The target was WD repeat-containing protein 92.

Target sequence: MSSLIGAYTTSATVVGLQFDRKSIPMNKLVATTLESKIYCFDVRTHHPKKGFAYVTEKSHDSTVWSVKHLPQNREVFMTTGGSGSLCLWKYNYPLKTVEKDSDGLSYGVAGEMNLIQNCTLTEHPITSFDWCVDKIGLAVCSSFDQSIRVLITTKLHQY

Starting minibinder sequence: EEPNFVVFTFKELEDDDDDGDGKVSVRAQLVNAPLAEVELPVSDDEDDIDKAIEKIKKILEAAADDLDEETVKDIAKLLRIILKIILRILRKRR

The predicted pose of the binder on its target:
């Protein structure tokens, strides 16, 4: 039960996790919960007392089942939820991502998670989502309504 | 301009008549836009598939005008593959 993420989320059950890229160094870890919460952790700087910098948002009004970063831009990611909705987010880094405390130790500074677009596709949970790596914005998703969905997210090159 | 979602949903339609051929619905949805739908019979007739894909391609071109012609062709090819898989599965069930 005790985990590093659990120390940051006092009553949360994490169901989704994804680093912002598949190879080191990663900048960000996004966690999603049963309680409609999304946490973006900046994993670059650990501070012994402050831990990792993070921001959080509430979304989907239900379990946030999955999170998938856009392969072409790790600052953009999609979340999917039990309410049958999709949410597209942009993480915006602050001007300075690292500061020093009075002892000269570095600590992280979190940015902002901004909703770009959303929609509700179905009354049933959307539990799986995959971006295509070859065509920006192309994806597939699944839900309990026994349908196959192909999604094209437009105008992503501007982010 | 804000991103938009163009979502193609492939779903089997229940047949009210036991003897019917069955149908597949391909519904297109844009955020805050009317639903468009293409229905086709469960068959291996390539002409029916071609007609359905041409309608879908026009919807995609209208809804996602930031895509180049090659990308639209590649997406249409993917949608054709998915449609053929669904139709083959449903044909074998009959």
């Amino acid at each position: 039960m005790s985990s590093l993420i659990g120390a940051y989320t006092t009553s949360a059950t994490v169901v989704g996790l994804q680093f912002d890229r598949k190879s080191i160094p990663m900048n960000k870890l996004v966690a999603t919960t049963l309680e409609s919460k999304i946490y973006c952790f900046d994993v670059r700087t650990h501070h012994p007392k402050k831990g990792f910098a993070y921001v959080t948002e509430k979304s989907h009004d239900s379990t946030v089942w999955s999170v998938k970063h856009l392969p072409q831009n790790r600052e953009v990611f999609m979340t999917t939820g039990g309410s049958g909705s999709l949410c597209l987010w942009k993480y915006n880094y602050p001007l300075k991502t690292v500061e020093k405390d009075s002892d000269g130790l570095s600590y992280g500074v979190a940015g902002e998670m901004n909703l770009i677009q959303n929609c509700t596709l179905t009354e049933h949970p959307i539990t799986s989502f995959d971006w295509c790596v070859d065509k920006i914005g192309l994806a597939v998703c699944s839900s309990f309504d026994q349908s196959i969905r192909v999604l094209i997210t437009t105008k992503l090159h501007q982010y | 301009e804000e991103p938009n979602f163009v979502v193609f949903t492939f779903k089997e339609l229940e047949d009210d008549d036991d003897d019917g051929d069955g149908k597949v619905s391909v519904r297109a949805q844009l955020v805050n836009a009317p639903l468009a739908e293409v229905e086709l019979p469960v068959s291996d007739d390539e002409d029916d598939i071609d007609k359905a894909i041409e309608k879908i391609k026009k919807i995609l071109e209208a809804a996602a005008d930031d895509l180049d012609e090659e990308t639209v062709k590649d997406i249409a090819k993917l949608l054709r593959i998915i449609l053929k898989i669904i139709l083959r599965i449903l044909r074998k069930r009959r």

All structures and effects on binding described here were computational predictions, and none was measured.

## Variant 1: Phe8Lys and Asp65Gln

Carrying Phe8Lys and Asp65Gln, the binder was predicted to bind far worse than the starting design, which served as the first baseline. Phe8, in the binder's first strand, had formed a backbone hydrogen bond with target Val150 and rested against target Ile152. Lysine kept neither interaction, while the loop edit at position 65 removed only a glancing contact with target Lys155. Placing a charge on a hydrophobic surface seemed the likelier cause, although the edits were not tested separately.

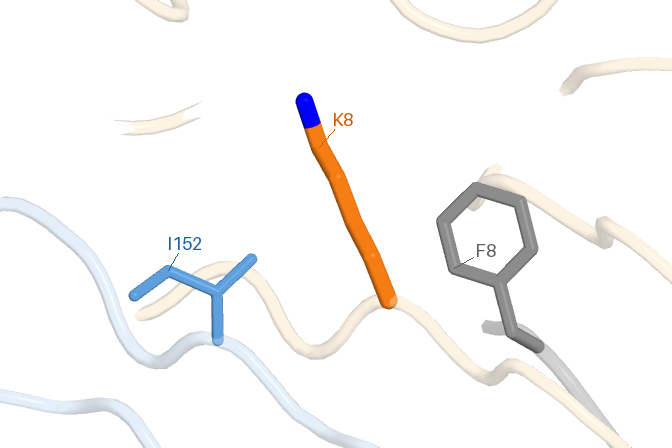
Phe8Lys near target Ile152, with the old binder laid onto the new pose, the old side chain in gray, the new one in orange and the target in blue. Here and below, any dashes link polar atoms that lie close in one sampled model; a bond that most other predictions lack is treated as absent in the text.

## Variant 2: Pro3Gln and Phe10Trp

Taken together, Pro3Gln and Phe10Trp amounted to a large loss for predicted binding. Pro3, in the binder's N-terminal loop, had nestled against target Leu88, Ile116 and Tyr159, and binder Phe10 had paired its strand backbone with target Ile148. The variant could not be placed reliably on the target, so its contacts offered no explanation. Either the loss of the rigid, nonpolar proline or the bulk of tryptophan could have been responsible.

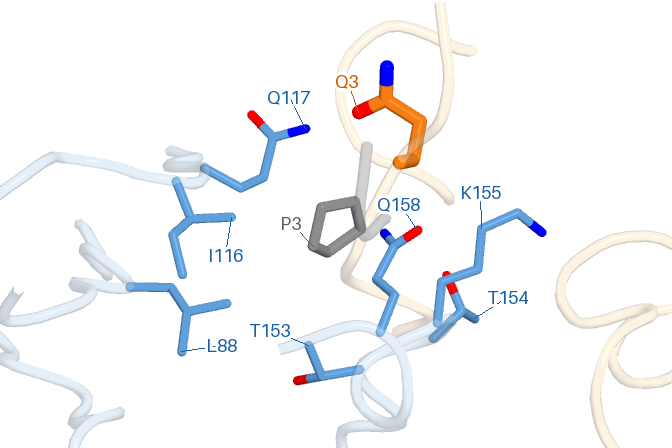
Pro3Gln, with the variant laid onto the earlier pose, near target Leu88, Ile116, Gln117 and Gln158.

## Variant 3: Glu1Val and Phe8Asn

Under Glu1Val and Phe8Asn, the modelled affinity fell. At the binder's N-terminus, valine kept the backbone hydrogen bond to target Gln158 and added a contact with target Lys155. Asparagine preserved the strand pairing with target Val150 but no longer reached target Ile152. This suggested that a small polar side chain was a poor replacement for the phenyl ring, though Glu1Val may also have contributed.

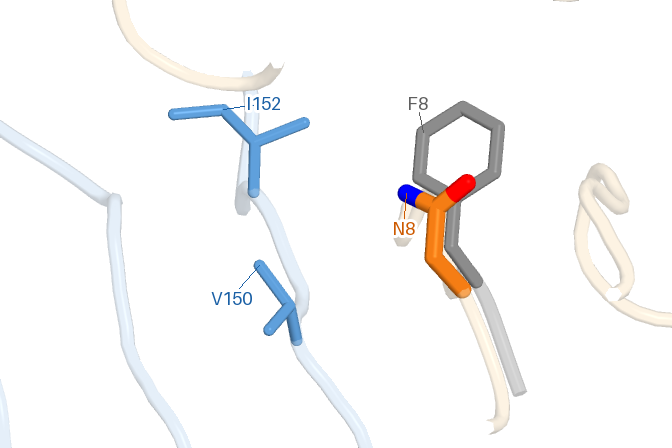
Phe8Asn beside target Val150 and Ile152.

## Variant 4: Val7Met

After Val7Met, the modelled interface was plausibly as stable as before, and the baseline was retained. Like valine, methionine at this strand position lay against target Leu121 and Arg149. The site apparently had room for a longer nonpolar side chain but did not reward it.

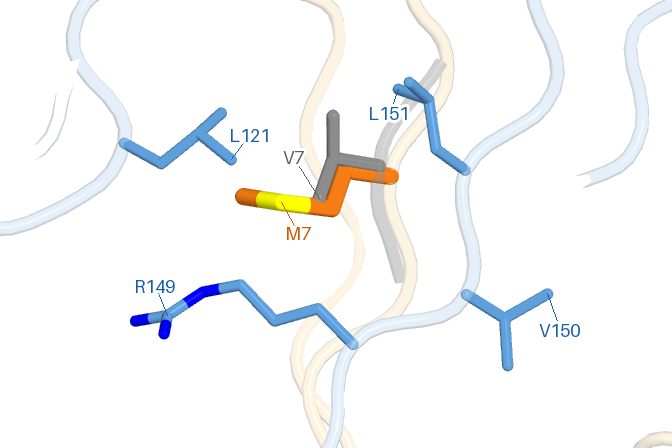
Val7Met among target Leu121, Arg149, Val150 and Leu151.

## Variant 5: Phe5Val

With Phe5Val, the binder was expected to bind much like the baseline, and the edit was not kept. Phe5, at the start of the binder's strand, had touched a broad target patch that included Met78, Leu88, Cys119 and Leu151. Valine retained only Leu151, and binder Pro3 also lost its contact with target Leu88. The ring's extensive contacts therefore seemed to overstate its importance.

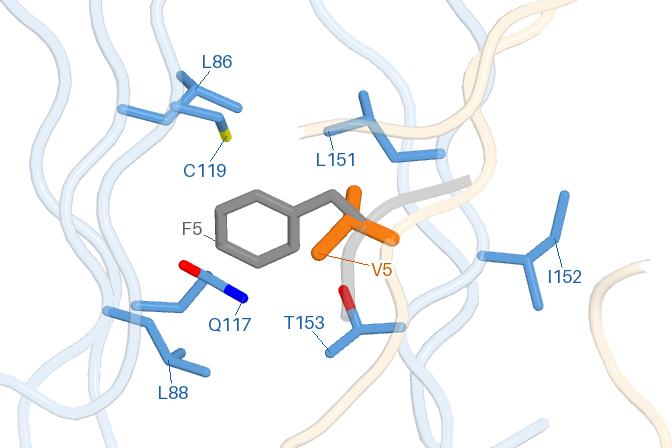
Phe5Val near target Leu88, Gln117, Cys119, Leu151 and Thr153.

## Variant 6: Asn4Val

Asn4Val appeared to be of little consequence for predicted binding and was set aside. This binder loop residue hydrogen-bonded to target Thr154 through its backbone both before and after the edit. Such bonds do not need the asparagine side chain, which probably explained the tolerance.

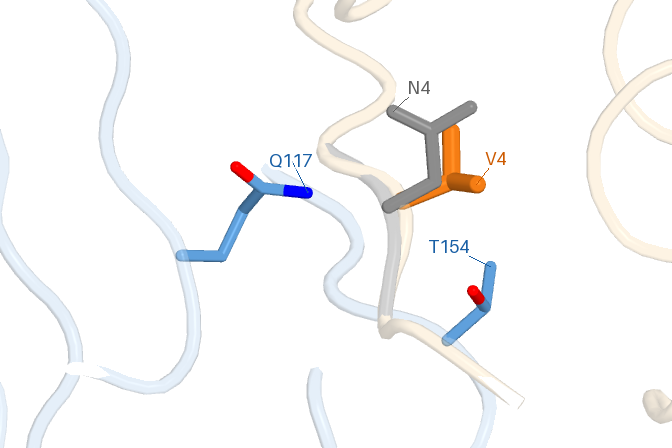
Asn4Val beside target Gln117 and Thr154.

## Variant 7: Val7Ile and Lys11Tyr

Under Val7Ile and Lys11Tyr, the computed affinity hardly moved, leaving the baseline in place. Isoleucine kept the contacts with target Leu121 and Arg149 and extended to Leu151. Farther along the binder's strand, Lys11 had only grazed target Asp145 and Ser147, and tyrosine merely brushed the latter. As with methionine, extra nonpolar bulk at position 7 brought no evident benefit.

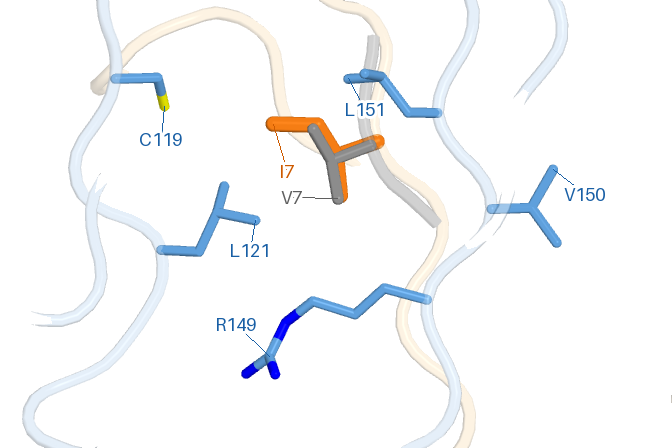
Val7Ile among target Cys119, Leu121, Arg149, Val150 and Leu151.

## Variant 8: Val7Gly and Ile82Gln

The predicted interface after Val7Gly and Ile82Gln was plausibly less stable. Glycine gave up the packing against target Leu121 and Arg149, and the neighbouring binder residues Phe5 and Phe8 lost contact with target Leu151 and Ile152, respectively. Position 82, in the binder's second helix, remained marginal to target Ile148 and Val150. Glycine, being flexible and a poor strand former, may have loosened the strand, but a cost from the polar glutamine could not be excluded.

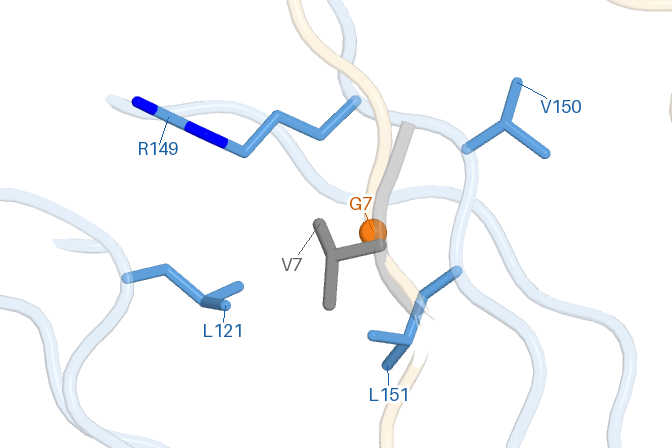
Val7Gly near target Leu121, Arg149, Val150 and Leu151.

## Variant 9: Val6Leu

Carrying Val6Leu, the binder was predicted to bind better, and this variant became the baseline. Both residues made the same backbone hydrogen bond from the strand to target Ile152, and the new packing arose elsewhere, between binder Asp66 and target Thr154. The longer leucine may have filled the space beside Ile152 more fully, but the contacts did not clearly explain the gain.

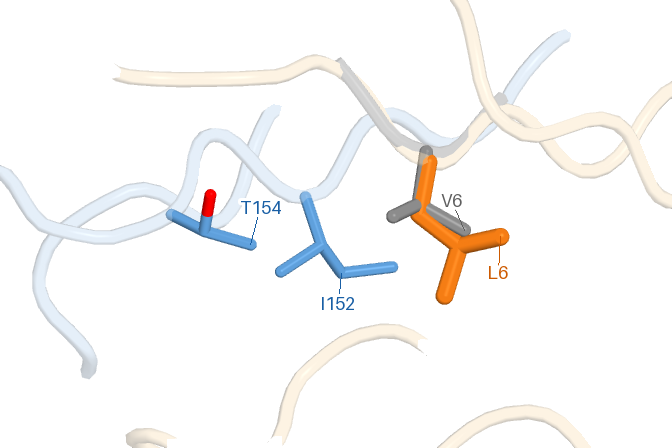
Val6Leu beside target Ile152 and Thr154.

## Variant 10: Asn4Ser and Phe5Ser

Asn4Ser and Phe5Ser were together roughly neutral for predicted binding and were not carried forward. Binder Ser4 maintained the backbone bonds to target Thr154, while Ser5 exchanged the ring's broad packing for hydrogen bonds to target Gln117 and Thr153. Elsewhere, binder Pro3 gained a contact with target Leu156, and binder Asp65 lost a salt bridge to target Lys155. The new bonds may have offered some compensation, although valine had already suggested that the ring was dispensable.

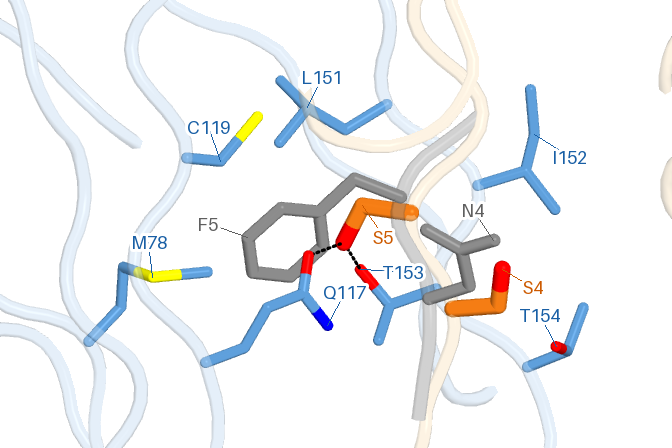
Asn4Ser and Phe5Ser near target Met78, Gln117, Leu151, Thr153 and Thr154.

## Variant 11: Leu6Glu

Under Leu6Glu, the expected affinity declined, so leucine stayed. Glutamate kept the backbone hydrogen bond with target Ile152 and even gained a packing contact with it. The penalty probably came from drawing a carboxylate out of water against a hydrophobic side chain, a cost that closer contact would not repay.

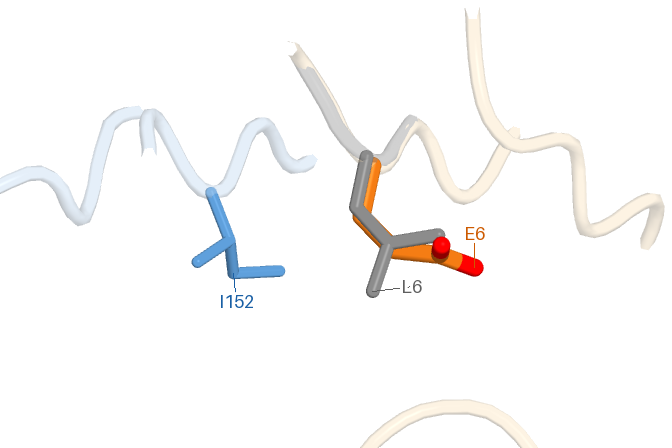
Leu6Glu beside target Ile152.

## Variant 12: Phe8His and Asp74Arg

After Phe8His and Asp74Arg, the computed interface was plausibly less stable than that of the baseline. Histidine held the backbone bond to target Val150 but lost the contact with target Ile152. In the binder's second helix, Asp74 had formed a salt bridge with target Lys135, whereas arginine found no lasting partner on the target. Both a more polar ring and a positive charge near lysine could have been unfavorable, and their effects could not be separated.

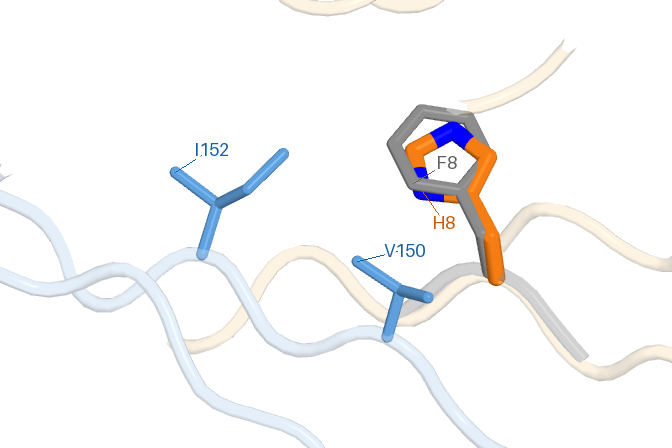
Phe8His beside target Val150 and Ile152.

## Variant 13: Leu67Tyr and Ile86Arg

With Leu67Tyr and Ile86Arg, the binder was predicted to bind better, and both edits entered the baseline. Leu67, in a binder loop, had scarcely reached target Ile152. Tyrosine lay against that residue and hydrogen-bonded to the target backbone at Ile136 and Leu138, while binder Leu6 gained contact with Ile152 and binder Phe8 lost it. In the binder's second helix, Arg86 leaned on target Ile148 as isoleucine had. Tyrosine, offering both a ring and a hydroxyl, seemed the likelier source of the gain, but no variant isolated it.

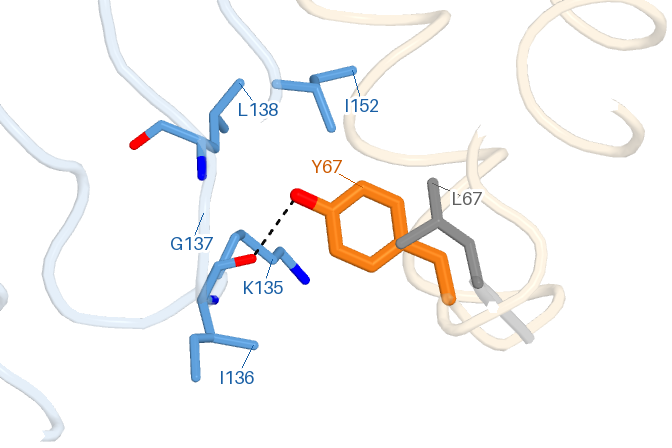
Leu67Tyr among target Lys135, Ile136, Gly137, Leu138 and Ile152.

## Variant 14: Phe8Met and Leu78Pro

Phe8Met combined with Leu78Pro represented a large loss for predicted binding. Local packing actually increased, with methionine meeting target Val150 and Ile152 and proline settling against target Leu138. However, hydrogen bonds were lost from binder Asn32, Asp66 and Tyr67 to target Gln117, Lys155 and Ile136, respectively. Proline cannot donate a backbone hydrogen bond and may have distorted the binder's second helix, although methionine's share in the loss remained unknown.

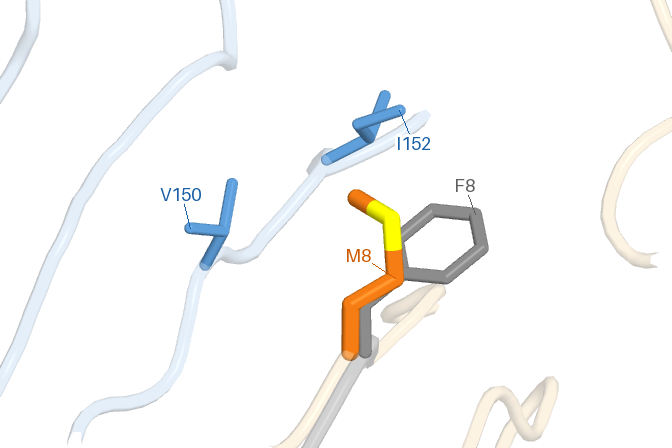
Phe8Met beside target Val150 and Ile152.

## Variant 15: Asn32Gln

Under Asn32Gln, the modelled affinity dropped. Asn32, in a binder loop, had hydrogen-bonded to target Gln117. Glutamine instead rested against that residue and bonded to the backbone of target Asn118. Because both side chains end in an amide, the result suggested that the shorter reach of asparagine suited this site better.

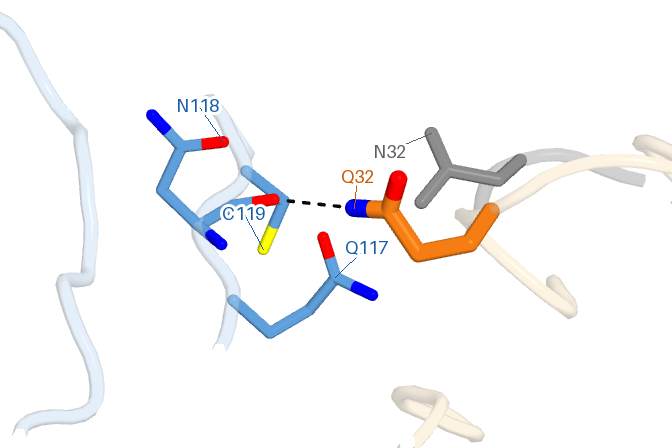
Asn32Gln near target Gln117, Asn118 and Cys119.

## The final design and the target's preferences

The best design overall was variant 13, which carried Val6Leu, Leu67Tyr and Ile86Arg and was predicted to bind far better than the starting design.

Final sequence: EEPNFLVFTFKELEDDDDDGDGKVSVRAQLVNAPLAEVELPVSDDEDDIDKAIEKIKKILEAAADDYDEETVKDIAKLLRIILKIRLRILRKRR

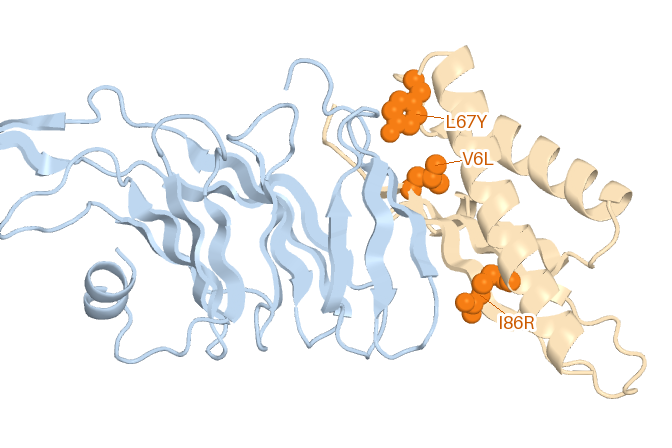
The final complex, with the target in pale blue, the binder in pale orange and the side chains that differ from the start as orange spheres.

The predictions favored a binder whose backbone at positions 4, 6, 8 and 10 paired with target Thr154, Ile152, Val150 and Ile148. Along this stretch they preferred leucine at position 6 and accepted valine, isoleucine or methionine at position 7. Phenylalanine remained the safest choice at position 8, although it was only ever replaced alongside another edit. Positions 4 and 5 tolerated both valine and serine.

Beyond the strand, the favored binder had a short amide at position 32 for target Gln117 and, on the weaker evidence of paired edits, proline at position 3, tyrosine at position 67 to reach the target backbone, and an acidic residue at position 74 opposite target Lys135. Arginine was accommodated at position 86. The predictions argued against glutamate at position 6 and, less conclusively, against polar or charged residues at position 8, glycine in the strand and proline in the second helix.